The binder covers a mostly helical surface of its target, a helix-turn-helix DNA binding domain protein. On this surface, several leucines, a methionine and an alanine form a hydrophobic patch bordered by charged residues, most of them acidic.

Target sequence: MTVQETSRDAYDSIQPDLGAKQREVLDALKMLGPLCNADLSELLGWPINSVTPRVRELVQRGRVVEAHRGPGGATGRTVIFWSATTKG

The starting design is an 89-residue minibinder: DDDDQPPFLAFIRLIQSMISDEFILQYDDLDDFLAAVRRLMRREGRRFFRRRGLSGARQRRILRRAIRFMLRVVRFRARRVKAAHRAAQ

The two are predicted to dock like this:
Amino acid sequence: MTVQETSRDAYDSIQPDLGAKQREVLDALKMLGPLCNADLSELLGWPINSVTPRVRELVQRGRVVEAHRGPGGATGRTVIFWSATTKG
Amino acid sequence: DDDDQPPFLAFIRLIQSMISDEFILQYDDLDDFLAAVRRLMRREGRRFFRRRGLSGARQRRILRRAIRFMLRVVRFRARRVKAAHRAAQ
Repeated sequence: MTVQETSRDAYDSIQPDLGAKQREVLDALKMLGPLCNADLSELLGWPINSVTPRVRELVQRGRVVEAHRGPGGATGRTVIFWSATTKG
Repeated sequence: DDDDQPPFLAFIRLIQSMISDEFILQYDDLDDFLAAVRRLMRREGRRFFRRRGLSGARQRRILRRAIRFMLRVVRFRARRVKAAHRAAQ
């Protein structure tokens, strides 16, 4: 095992469990993904400002990735649609 | 609780597999649909959790969480299924 692989595994293993809001976003993406942030806001009943940081946190943890881009939200503008990764 | 997550997700996936677009379209009233999903989940939950050796407070906690989550999911999905169906008429 390389030092980089060992360090990432240790870092991942010592991070706290997902917060409750992060878990809800991840579960929604596992069941209904791909979804954009506006879809998640509607589904969860949260303001979009509560959704966006949770998605970013999950992307940083490697639990969520961009699936595609397409029209979304109330405006129909091109937005990112997110998916849960198969790793967890 | 992480210990509850595997049976929670497995149950949610089972329930979702029982809810087809055709099942959704049988209901004109969203509240009637949501009530039907709640009844389905309580019925199937008794069998599902018994087979996994889960009972008592833990089973009730997981089922309650699962129902709350699933009603959000199927409400969202039902609105989209009905909108797509109307557009195809």

Helices 1 and 4 of the binder form the interface. Its I12, F69, V73 and F76 cover the target's A28, M31, L32, L35 and L43, while its R65, R72 and R80 pair with the target's D27, E24 and D39, respectively. All structures and binding outcomes here are computational estimates, and none has been measured.

## Mutant 1: L9I

In binder helix 1, L9 only grazes the target's D27 and K30. Carrying L9I, the binder is predicted to bind about as before, so the starting design is kept. The binder adopts a different pose, with I9 against the target's L43 and L44, a reminder that similar outcomes can hide different geometries.

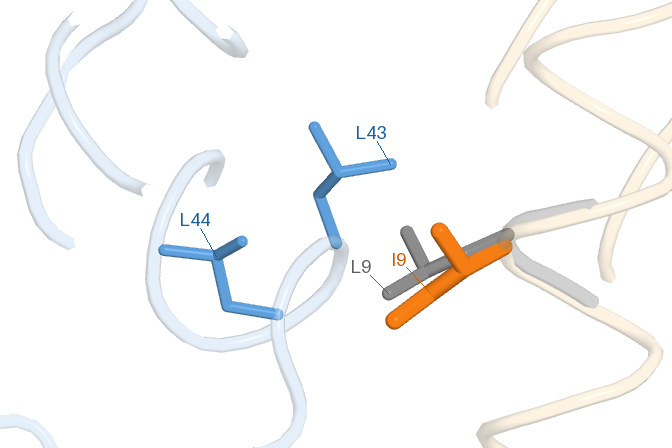
L9I near target L43 and L44, with the old binder laid onto the new pose (old side chain gray, new one orange, target residues blue). Throughout, dashed lines are the polar contacts of just the one model drawn; a bond that most other predictions lack is treated as absent in the text.

## Mutant 2: Q5S

Q5, also in helix 1, rests on the target's R23 and hydrogen-bonds to its D27. Introducing Q5S lowers the predicted affinity. S5 makes no lasting contact, and binder Q16 loses its hydrogen bond to the backbone of target M31. Serine is polar, but probably too short to reach across.

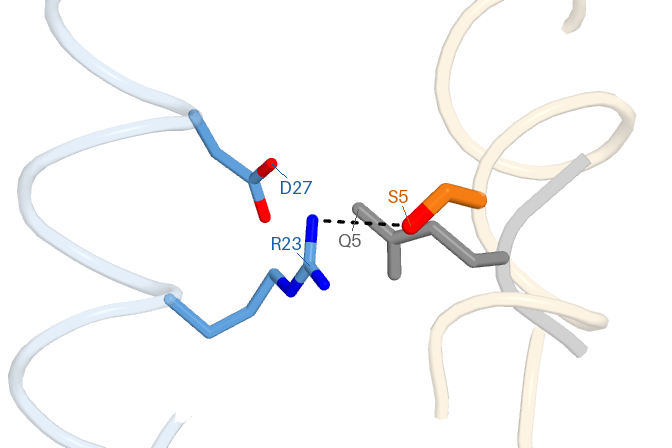
Q5S beside target R23 and D27.

## Mutant 3: F8I

F8 in helix 1 makes only slight contact with target D27. For the F8I mutant, the computed affinity declines sharply, and no reliable pose emerges. So small a contact does not explain this, though the ring may help support the binder's own structure.

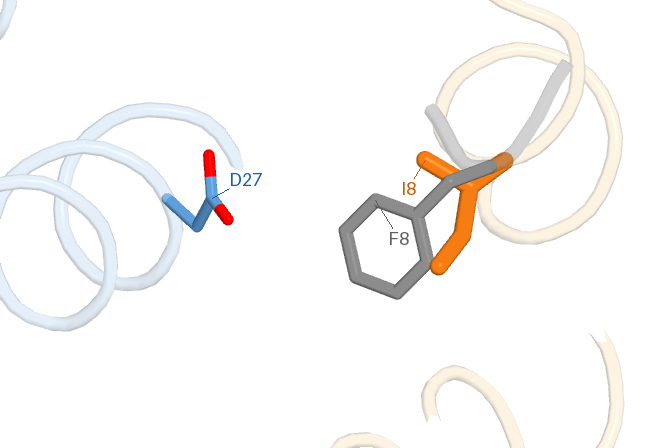
F8I laid onto the earlier pose, near target D27.

## Mutant 4: R13H

R13 in helix 1 brushes target M31. Applied to the best design so far, R13H is modelled as roughly neutral and is not carried forward. H13 settles against M31, but the added contact apparently counts for little.

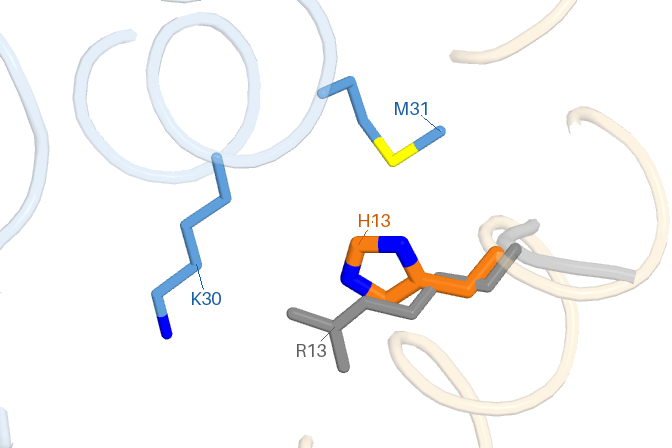
R13H beside target K30 and M31.

## Mutant 5: F69Y

F69 in helix 4 lies across the target's D27, A28 and M31. For the F69Y mutant, predicted affinity falls far below that of the best design so far. The binder can no longer be placed with confidence. Tyrosine adds only a hydroxyl, which suggests that the site lacks either room or a partner for a polar group.

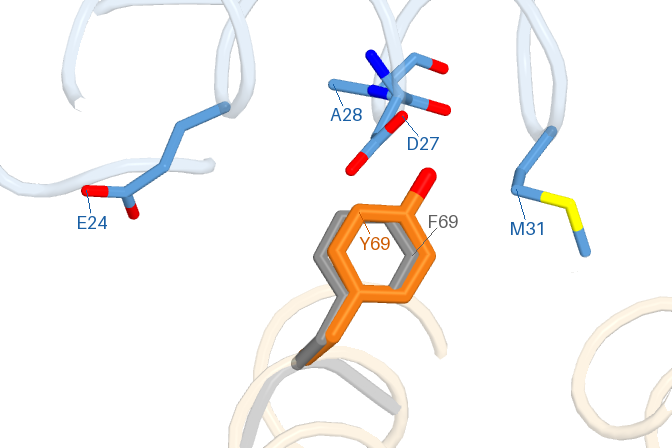
F69Y laid onto the earlier pose, with target E24, D27, A28 and M31.

## Mutant 6: I12K

I12 in helix 1 sits against target M31. Between the best design so far and the I12K mutant, neither is clearly the better predicted binder, and I12 stays. K12 still touches M31, plausibly through the hydrocarbon part of its side chain. The pose shifts, however, and binder Q5 lets go of target R23 and D27.

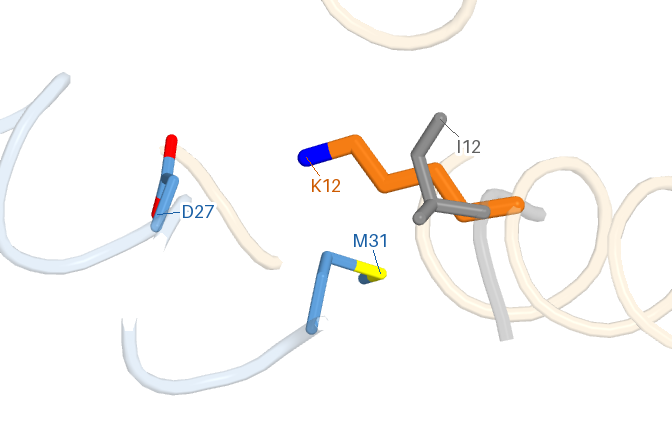
I12K beside target D27 and M31.

## Mutant 7: F69H

This mutation again replaces the phenyl ring that covers target D27, A28 and M31. With F69H, the binder is expected to bind far less readily, and its pose is uncertain. Histidine is smaller than phenylalanine and tyrosine is larger, so added polarity is the likelier common problem.

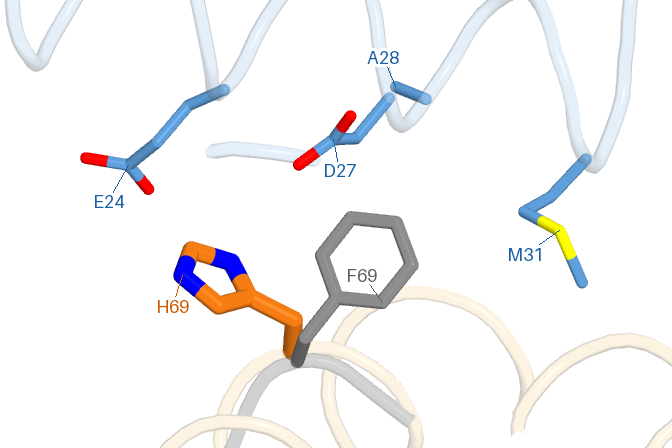
F69H laid onto the earlier pose, with target E24, D27, A28 and M31.

## Mutant 8: R77F

R77 in helix 4 just reaches target L32. Introducing R77F greatly lowers the modelled affinity. F77 does pack against L32, so the contacts leave the loss unexplained. A new hydrophobic contact is no guarantee of improvement.

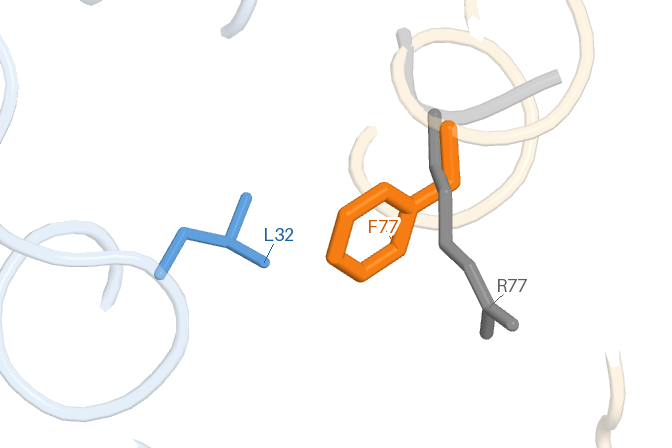
R77F beside target L32.

## Mutant 9: M41L

M41 lies in binder helix 3 and has no consistent contact with the target. For the M41L mutant, the predicted affinity improves, making it the best design so far and the base for the mutations that follow. L41 has no consistent contact either, so the effect is presumably indirect. Leucine is less flexible than methionine and may steady the fold that presents helices 1 and 4.

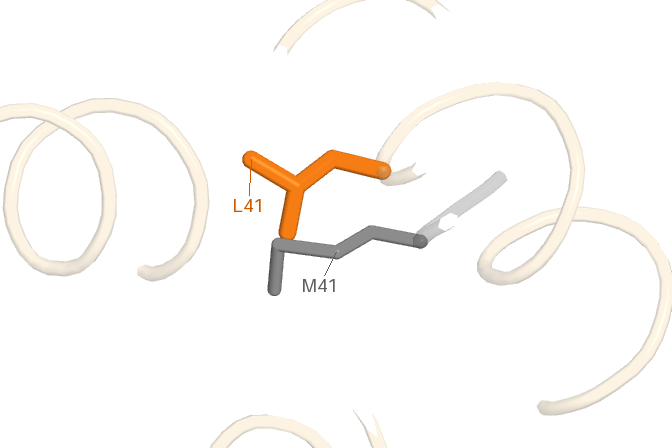
M41L, with no target residue close enough to be drawn.

## Mutant 10: F76W

F76 in helix 4 nestles among the target's L32, L35, D39, E42 and L43. Applied to the best design so far, F76W is predicted to strongly disfavor binding. W76 touches the same residues, while binder F8 gains packing with target D27, and binder V73 with target L43. These contacts do not account for the drop, although the larger ring may fit the site less well.

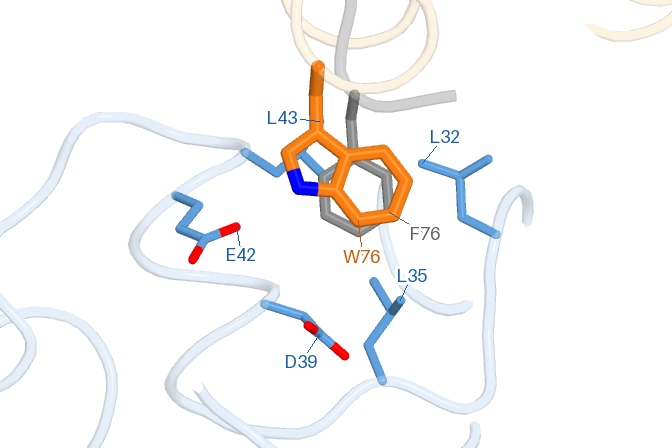
F76W among target L32, L35, D39, E42 and L43.

## Mutant 11: Q5M

Binder Q5 leans on target R23 and offers its amide to D27. For the Q5M mutant, computed affinity falls steeply relative to the best design so far, and no dependable pose is found. Methionine has similar reach but cannot donate a hydrogen bond, so length alone seems insufficient here.

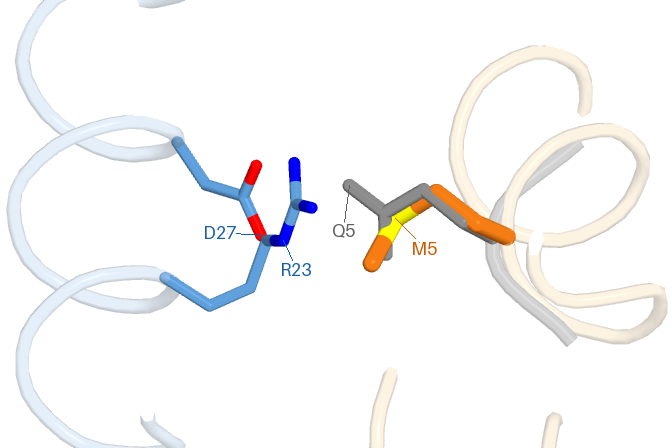
Q5M laid onto the earlier pose, with target R23 and D27.

## Mutant 12: R72W

R72 in helix 4 forms a salt bridge with target E24. Of the best design so far and the R72W mutant, the former is by far the better predicted binder. The mutant has no well-defined placement on the target. Tryptophan removes the positive charge and adds bulk, and either could be responsible.

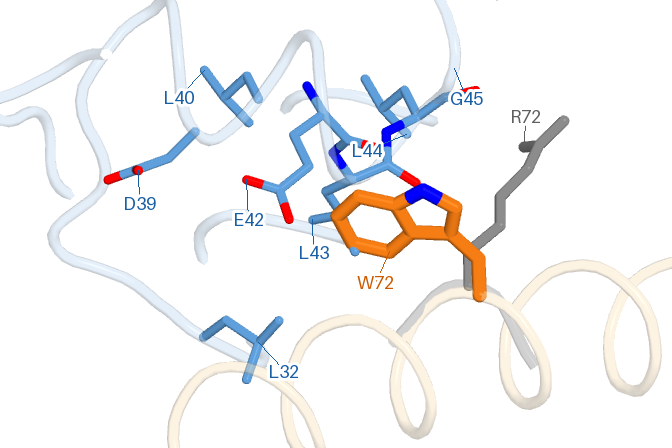
R72W laid onto the earlier pose, with target L32, D39, L40, E42, L43, L44 and G45.

## Mutant 13: R72F

A smaller aromatic now replaces the arginine paired with target E24. Bearing R72F, the binder is predicted to bind much less readily, again without a trustworthy pose. That two rings of different size fare alike points to the lost salt bridge as a likely cause.

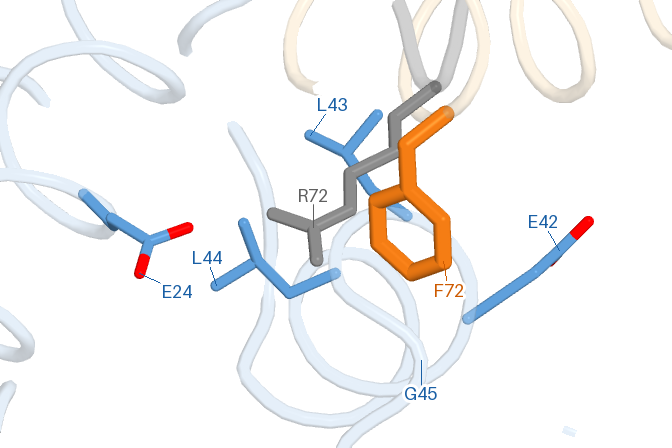
R72F laid onto the earlier pose, with target E24, E42, L43, L44 and G45.

## Mutant 14: Q5R

Here a positive charge replaces the neutral glutamine that contacts target R23 and D27. Introducing Q5R lowers the expected affinity substantially. R5 keeps the packing on R23 and forms a salt bridge with D27, but sits near the positive charges of target R23 and K30. The binder's R65 and R72 lose their salt bridges, and its F69 loses contact with target A28. Repulsion and these losses probably outweigh the new pairing.

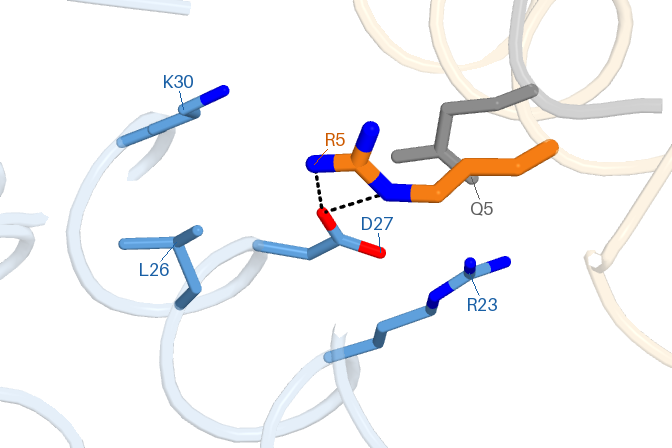
Q5R beside target R23, L26, D27 and K30.

## Mutant 15: R65K

R65 in helix 4 forms a salt bridge with target D27. For the R65K mutant, the modelled affinity declines steeply. K65 holds no stable contact, and binder Q5 loses target R23 and D27 as well. Since the charge is unchanged, arginine's longer reach and forked hydrogen-bonding tip seem to be what matter.

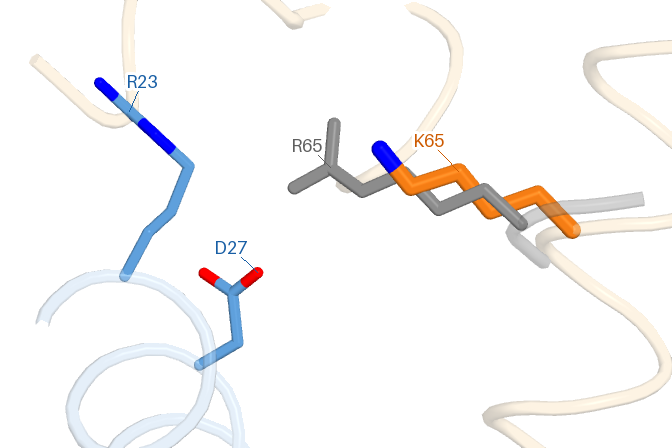
R65K beside target R23 and D27.

## Mutant 16: L9D

In the best design so far, L9 of helix 1 only skims target D27. Applied to this design, L9D is predicted to favor binding, and it is carried forward with M41L. D9 forms a salt bridge with target K30, despite lying near the negative D27. Elsewhere, binder D2 gains packing with target D17, and binder V73 with target M31, while binder R72 hydrogen-bonds to the backbone of target L44. Isoleucine made little difference at this position, so the benefit plausibly comes from giving K30 a charged partner.

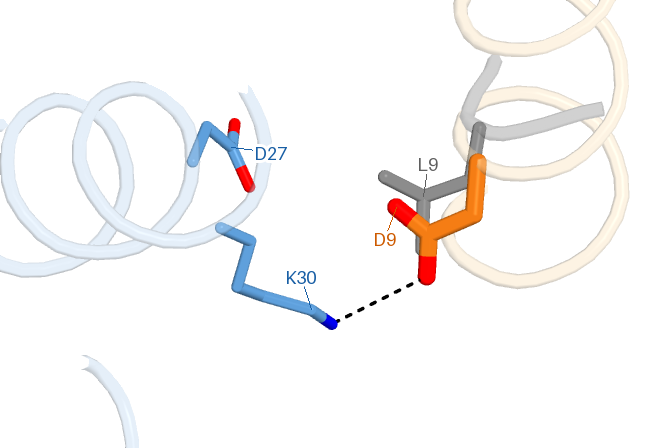
L9D beside target D27 and K30.

## Mutant 17: R65T

Binder R65 pairs with target D27 but also lies near the like-charged R23. For the R65T mutant, predicted affinity falls far short of the best design so far. T65 makes no persistent contact and the pose shifts. Binder M70 now meets target M31, but binder D2 leaves target D17 and binder Q5 loses its hydrogen bond to D27. As with lysine, losing the arginine's salt bridge appears to loosen helix 1 too.

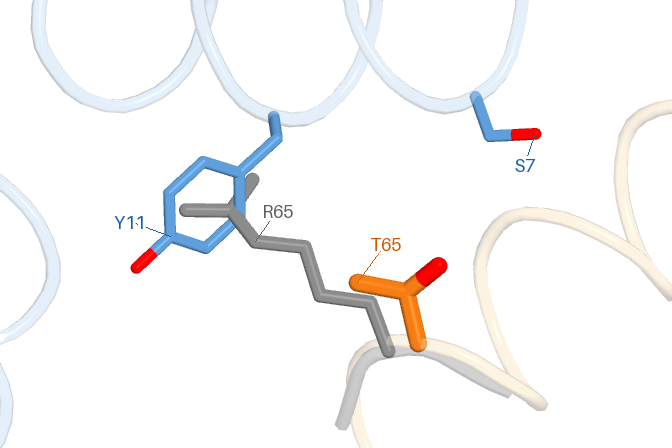
R65T with target S7 and Y11, the old binder laid onto the new pose.

## What this target wants

The best design overall is L9D+M41L, which has a confidently modelled interface and is predicted to bind far better than the starting design.

Final sequence: DDDDQPPFDAFIRLIQSMISDEFILQYDDLDDFLAAVRRLLRREGRRFFRRRGLSGARQRRILRRAIRFMLRVVRFRARRVKAAHRAAQ

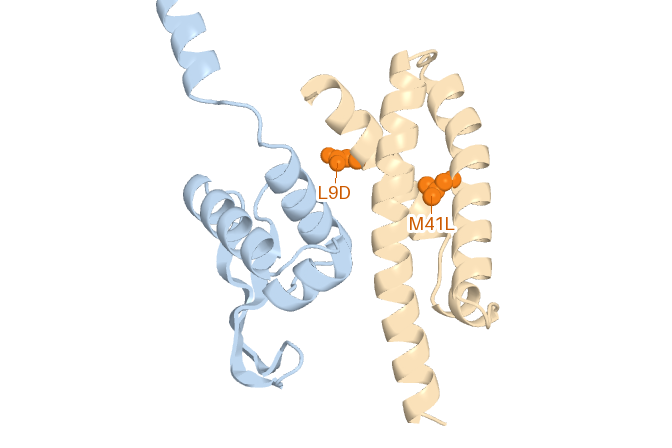
The final complex, with the target pale blue, the binder pale orange and the side chains of L9D+M41L as orange spheres.

Over the hydrophobic patch, the predictions favor phenylalanine at binder positions 69 and 76, the first against target A28 and M31 and the second against L32, L35 and L43. Along the acidic border, they favor arginine at position 65 for target D27 and at position 72 for target E24. Binder R68 also pairs with E24, and binder R80 with D39 and E42, though neither position is tested.

In helix 1, they favor a long, neutral hydrogen-bond donor, glutamine, at position 5, phenylalanine at 8, and aspartate at 9 to meet target K30. Positions 12 and 13 tolerate the one substitution tried at each. Away from the interface, leucine is preferred to methionine at 41.

The predictions argue against polar rings at binder position 69, a larger ring at 76, aromatics in place of R72 or R77, a positive charge at 5, and shorter side chains at 65, even one that keeps the charge.